Designing a nanobody against a CheW-like protein from Wolinella succinogenes

The binder covers a surface of the Wolinella succinogenes CheW-like domain-containing protein that is built mainly from strands, with some helix and loop. Hydrophobic side chains lie there among acidic residues and arginines. All structures and binding outcomes described here are computed, not measured in a laboratory.

Target sequence: MKSLHGELSDSKRYLFFFLEGERFGMDISFVQEIVRFQNCIPLPKAPDYFLGMMNLRGKNIPILHLAKRLGFSHEALHDHPVVILAKLQGKEAGLLVDRVDEVGGVGEEILSQGTIHSLCETFTQGIAKDQHLQKAVILLKTEALLEDLALDTKQTTSPL

Starting nanobody: QVQLVESGGGLVQPRGSLRLSCAASGFYNRIILFSWYRQAPGKEREMVSTILLVNDTTNYSDSVKGRFTISRDNAKNTVYLHMNSLKPEDTAVYYCNAILGRREPWGQGTQVTVSS

Predicted starting complex, target first:
Amino acid sequence: MKSLHGELSDSKRYLFFFLEGERFGMDISFVQEIVRFQNCIPLPKAPDYFLGMMNLRGKNIPILHLAKRLGFSHEALHDHPVVILAKLQGKEAGLLVDRVDEVGGVGEEILSQGTIHSLCETFTQGIAKDQHLQKAVILLKTEALLEDLALDTKQTTSPL
Amino acid sequence: QVQLVESGGGLVQPRGSLRLSCAASGFYNRIILFSWYRQAPGKEREMVSTILLVNDTTNYSDSVKGRFTISRDNAKNTVYLHMNSLKPEDTAVYYCNAILGRREPWGQGTQVTVSS
């Protein structure tokens, strides 16, 4: 998002969140809503990283277990998990994460990509520092994730 | 439509306290983040405090940590900024901001003046 005189923030803003103790960031412009996880209805024959469909105010939203999608081996739901409702050009999914942390900026440099342990490189960009806490965060390729989810959901979701 | 309306500004003595309110009309439950910003004359607008509505995670700029507290009242669709130990350098127009999907509405601002 650009502004002429700082009326809006000139820097990209990220939602920071946690998966299995690791801190991640995604561009907040993809985030429509953040809600607590509710029970969902499993999808038959869907990949195991699809938890199912969650009803949110009458709309069925496919829920992705993000840690599983990224290749983490620990799969148990954590205490009070959160769903980040992400959307790009009509493609929409809920991303299950362990907890959300804050919103802030990152430095523009991508620090060493070779230190990203066992994560799916298709969906991660690399490591940056958050500007506020000066802590490392793993940047999510949100566009790639939503593109991939849209293909999967065409095969398994209700046509309505 | 979401509208943000600030209130509670005014003139206050140094080391005094003030509470700002930001009332939201519309779909409060879809707001991701509330923020307070401030802008002193001739300076750039700066972040003061934020609150994530899903879990009440808060953040503060270094200049206000320990003196200001952000909170909310969901029944009133309102976010507050409790300002304590006020200093002349806190003098500014304070703005409420929200992130709501791809939209980022702003309030019109409320003046806080800390006399010397």

Numbering runs sequentially along each chain and follows no antibody scheme. At the start, the binder's CDR1 loop lies against target V31 to I34 and V103, its CDR2 meets target I34, V35 and V100 to E102, and its CDR3 reaches target R13, I28 and K87. Each mutant is made from, and compared with, the best design so far, called the baseline.

1. Q: True or false: with I99->T/G101->E in CDR3, the binder is predicted to bind less well than the baseline. A: True, and both replacements are dropped. Binder I99 rests against target I28 in the baseline, while G101 grazes target V31 and Q32. The mutant cannot be placed reliably on the target. Lost hydrophobic contact or a crowded glutamate could be responsible, but their effects cannot be separated.

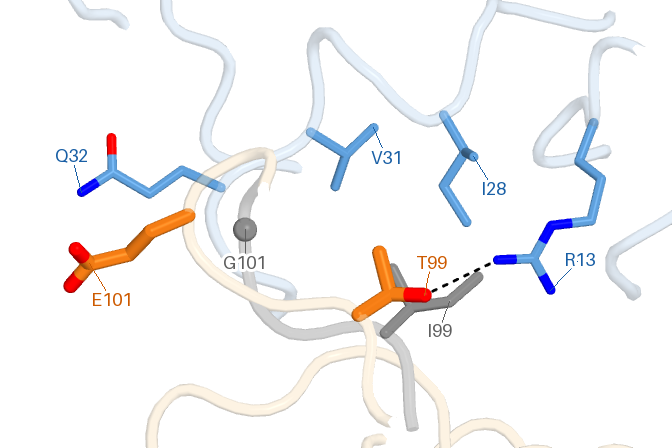
I99->T/G101->E is shown with old side chains in gray, new ones in orange, and target R13, I28, V31 and Q32 in blue. Only one of the repeated predictions is pictured each time, with dashes for its possible hydrogen bonds; the text follows the consensus of the predictions, so the two can differ.

2. Q: Could you tell me whether L52->M in CDR2 loses or gains affinity? A: It gains predicted affinity and becomes the baseline. The leucine lies against target V100 and D101, whereas methionine meets V100 and E102. Its longer, flexible side chain may fit this strand better, even though binder I99 loses its contact with target I28.

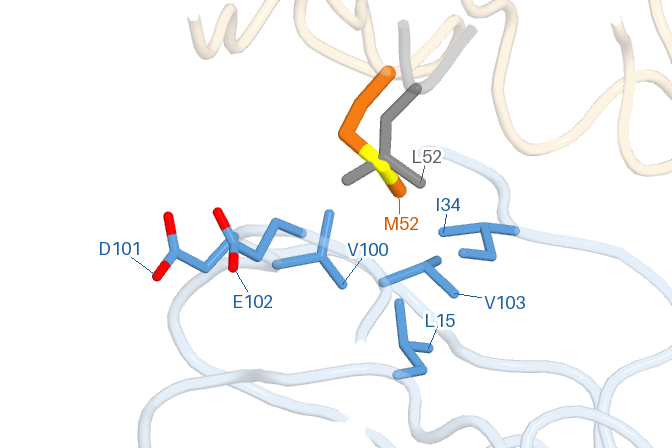
L52->M is shown with target V100, D101, E102 and V103.

3. Q: Would you expect T57->R/E104->L, in CDR2 and CDR3, to destabilise the complex? A: Yes, the complex is predicted to be far less stable, so the baseline stands. Binder T57 only brushes target V100 and D101, but binder E104 forms a salt bridge with target R13, which leucine cannot make. That loss is a plausible cause, although the mutant has no dependable modelled position and the new arginine may also contribute.

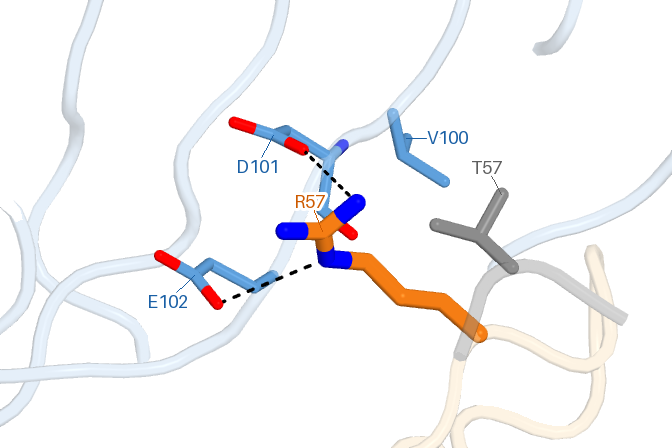
T57->R is shown with target V100, D101 and E102.

4. Q: Does the N59->D mutant, altered in CDR2, bind less well than the baseline? A: Yes, predicted binding is weaker, and N59 stays. The asparagine touches and hydrogen-bonds to target E102. Aspartate merely skims target H132, the binder shifts, and binder N55 loses its hydrogen bond to the backbone of target V100. Trading a hydrogen-bond donor for a negative charge probably suits the neighbouring glutamate poorly.

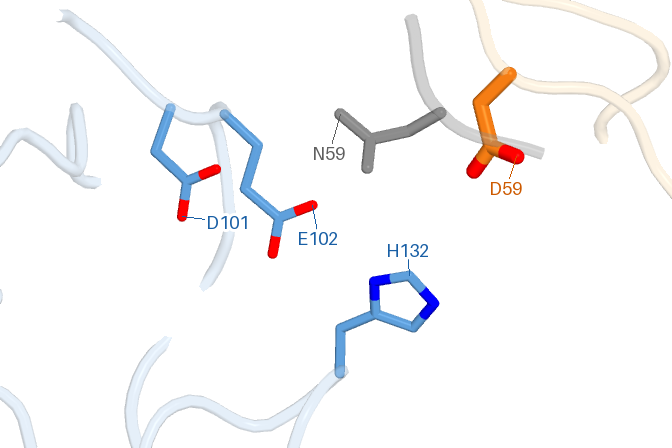
N59->D is shown with target D101, E102 and H132.

5. Q: Does N59->Y cost us anything in binding? A: Yes, it costs a great deal of predicted binding and is discarded. No trustworthy arrangement of the complex emerges, so the tyrosine's contacts are unknown. Taken with the aspartate result, this suggests that the spot beside target E102 favors a small, neutral hydrogen-bond donor.

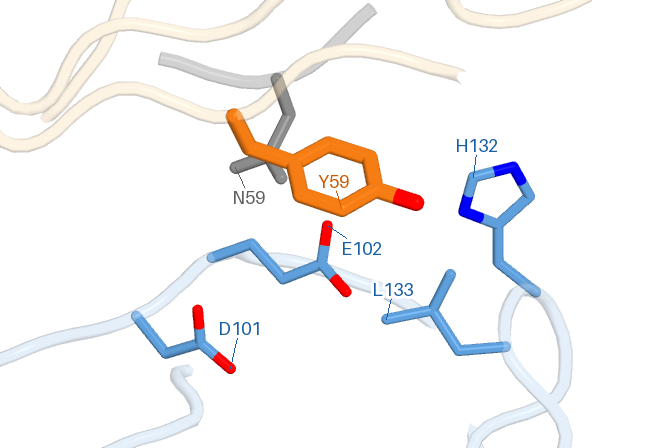
N59->Y is shown with target D101, E102, H132 and L133.

6. Q: True or false: with V54->I in CDR2, the binder no longer holds the target as well as the baseline does. A: False; it is predicted to bind better, and I54 is carried forward. Both side chains sit against target I34 and V35, and binder I99 now regains contact with target I28. The extra carbon of isoleucine probably fills the hydrophobic patch more fully.

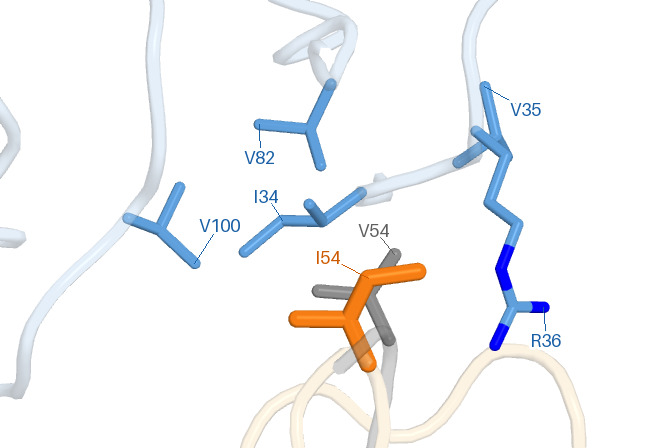
V54->I is shown with target I34, V35, R36, V82 and V100.

7. Q: Does T57->K in CDR2 lose or gain affinity relative to the baseline? A: It gains computed affinity and is kept. Threonine hardly reaches target D101, while lysine forms salt bridges with both D101 and E102, so complementary charge is the likely benefit. Its neighbours engage further too: binder M52 meets target V103, I54 meets target V100, and N55 hydrogen-bonds to the backbone of target D101.

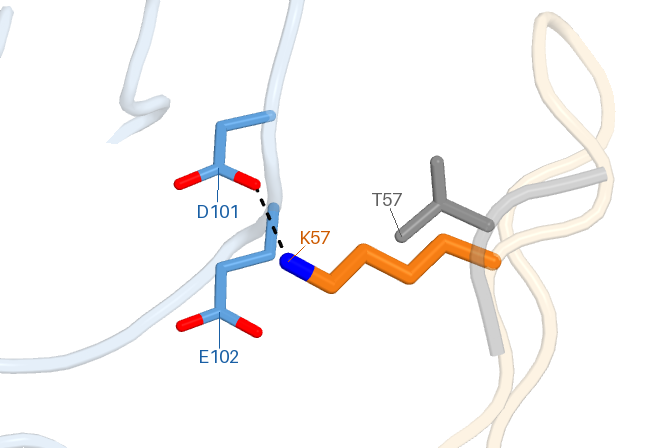
T57->K is shown with target D101 and E102.

8. Q: Would you expect R103->S in CDR3 to destabilise the complex? A: Yes, the modelled complex is less stable, and R103 remains. Neither side chain contacts the target consistently, so the effect seems indirect. Binder N59 loses its hydrogen bond to target E102, which may outweigh new contacts elsewhere with target M1, I28 and S29.

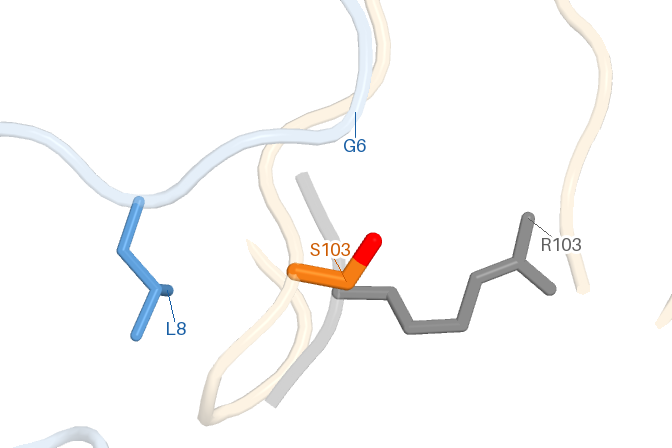
R103->S is shown with target G6 and L8.

9. Q: Does the mutant with Y28->I in CDR1 bind less well than the baseline? A: Yes, it is predicted to bind less well and is set aside. Binder position 28 has no lasting target contact in either form. Nearby, however, binder R30 loses its salt bridge with target E33, while also escaping the like charge of target R57. The tyrosine may help shape the loop.

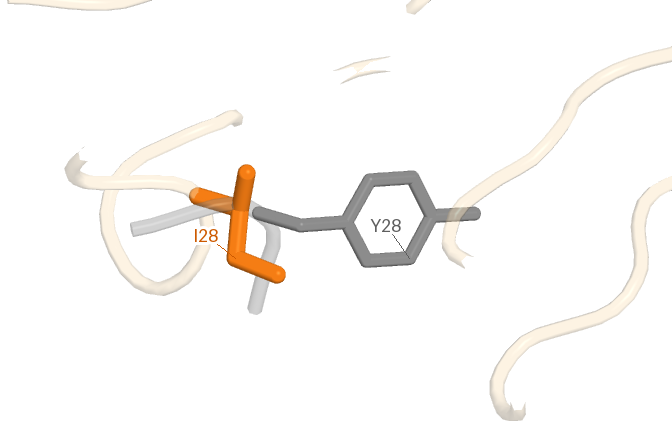
Y28->I is shown, with no target residue close enough to draw.

10. Q: Does N55->D in CDR2 cost us any binding? A: Yes, predicted binding falls sharply, so N55 is retained. The asparagine hydrogen-bonds to the backbone of target V100 and D101, whereas aspartate only grazes target R36 and V100. Binder K57 also loses its salt bridge with target E102, and M52 and I54 lose hydrophobic contacts. Aspartate's side chain lacks the amide donor and is probably repelled by this acidic strand.

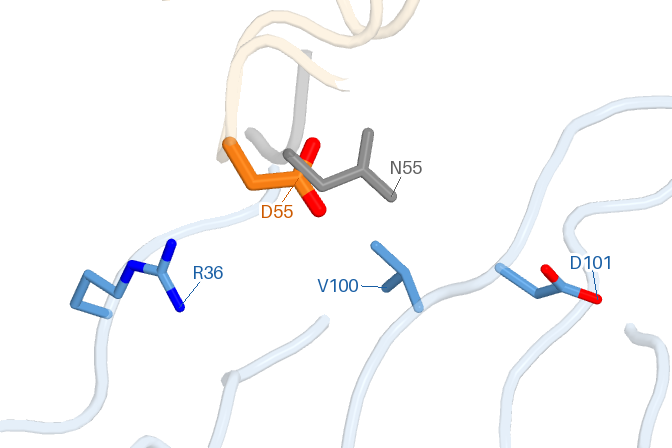
N55->D is shown with target R36, V100 and D101.

11. Q: True or false: with M52->L/G101->S, in CDR2 and CDR3, binding falls below the baseline. A: True, by a wide predicted margin, and neither replacement is kept. Serine hydrogen-bonds to the backbone of target S29 and V31, where glycine made only faint contact. Leucine keeps target V100 but trades E102 and V103 for D101, and binder K57 and N59 lose their bonds to target E102. The earlier gain from methionine points to the reversal as a cause, though serine is not tested alone.

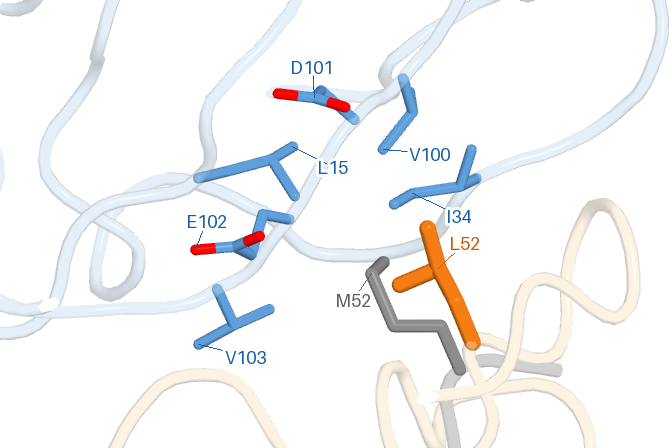
M52->L is shown with target V100, D101, E102 and V103.

12. Q: Could you say whether K57->Y in CDR2 loses or gains affinity? A: It loses predicted affinity, so lysine stays. Tyrosine lies against target D101 and E102 but cannot form salt bridges, and the contacts that binder M52, I54 and N55 gained alongside lysine disappear. Reaching the acidic pair seems to be worth less than pairing with its charge.

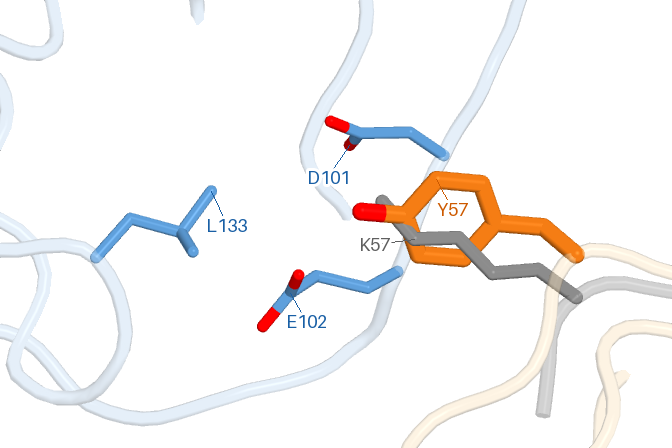
K57->Y is shown with target D101, E102 and L133.

13. Q: Would you expect F34->M/L53->M, in CDR1 and CDR2, to destabilise the complex? A: No, it is predicted to be more stable, and both replacements join the baseline. Neither position touches the target steadily before or after, so the contacts do not explain the gain. The methionines may alter how the loops are supported, and neither can be credited alone.

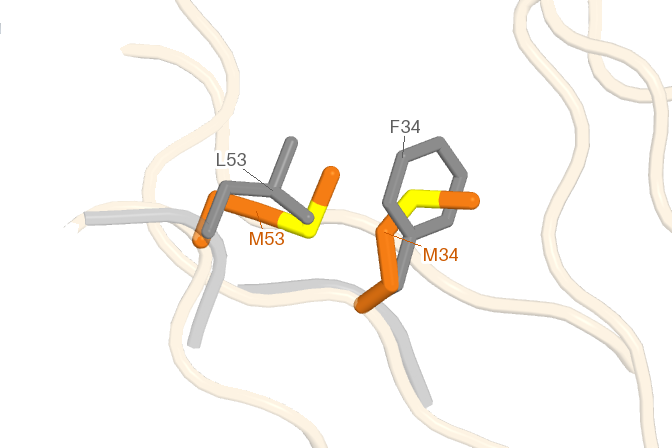
F34->M/L53->M is shown, with no target residue near enough to draw.

14. Q: Does the I99->L mutant, altered in CDR3, bind less well than the baseline? A: No, predicted binding is about the same, and the baseline keeps I99. The isoleucine now only brushes target R13 and I28, while leucine settles against I28 as the binder shifts. Either hydrophobic shape appears acceptable here.

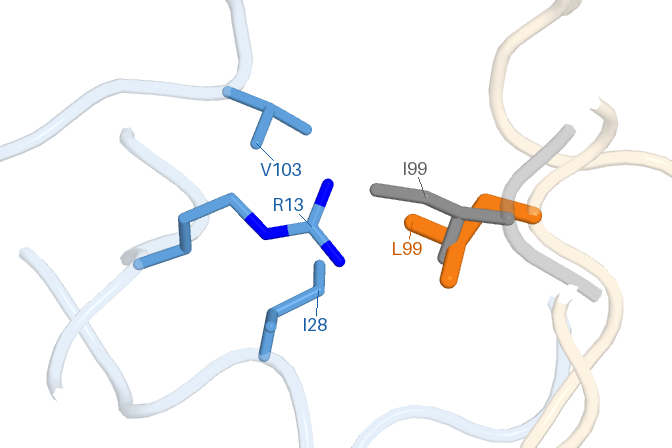
I99->L is shown with target R13, I28 and V103.

15. Q: Does I32->L/L33->G in CDR1 cost us anything in binding? A: Yes, the predicted loss is large, and the baseline is unchanged. Binder L32 keeps the isoleucine's contacts with target V31 and I34 and adds I28 and E33. G33, however, gives up the contact that L33 makes with target V103, and the binder shifts. Lost hydrophobic packing and a looser loop are plausible causes, but neither replacement is isolated.

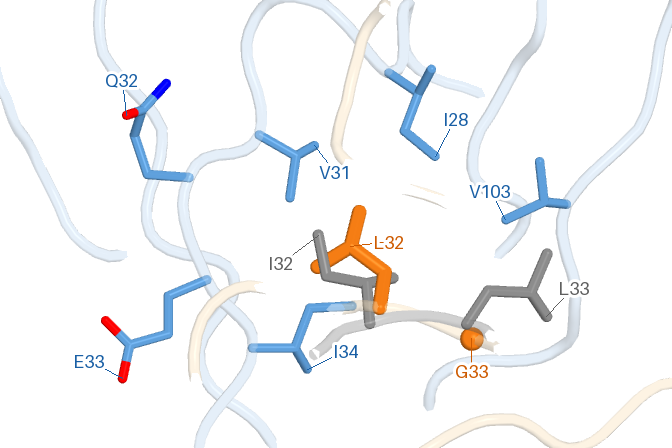
I32->L/L33->G is shown with target I28, V31, E33, I34 and V103.

The best design overall carries F34->M/L52->M/L53->M/V54->I/T57->K. Its interface is modelled with confidence, and it is predicted to bind far better than the starting nanobody.

Final sequence: QVQLVESGGGLVQPRGSLRLSCAASGFYNRIILMSWYRQAPGKEREMVSTIMMINDKTNYSDSVKGRFTISRDNAKNTVYLHMNSLKPEDTAVYYCNAILGRREPWGQGTQVTVSS

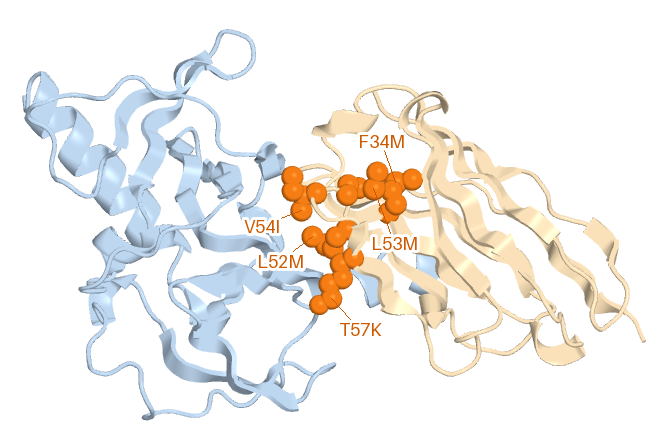
The final complex is shown with the target in pale blue, the binder in pale orange, and side chains that differ from the start as orange spheres.

The predictions favor a binder whose CDR2 matches both the hydrophobic and the acidic parts of the target strand from V100 to V103. That means a flexible methionine at binder position 52, an isoleucine at 54 that also covers target I34 to R36, and a lysine at 57 for target D101 and E102. Neutral asparagines at binder 55 and 59 supply hydrogen bonds to the strand's backbone and to target E102.

Around this core, the favored binder keeps hydrophobic I32 against target V31 and I34, L33 against target V103, and acidic E104 opposite target R13, though these positions change only in paired replacements. It also has Y28, R103 and the M34 and M53 pair, despite their lack of steady target contact. The predictions argue against acidic side chains at binder 55 or 59, tyrosine at 57 or 59, and contacts gained elsewhere at the expense of the bonds to target D101 and E102.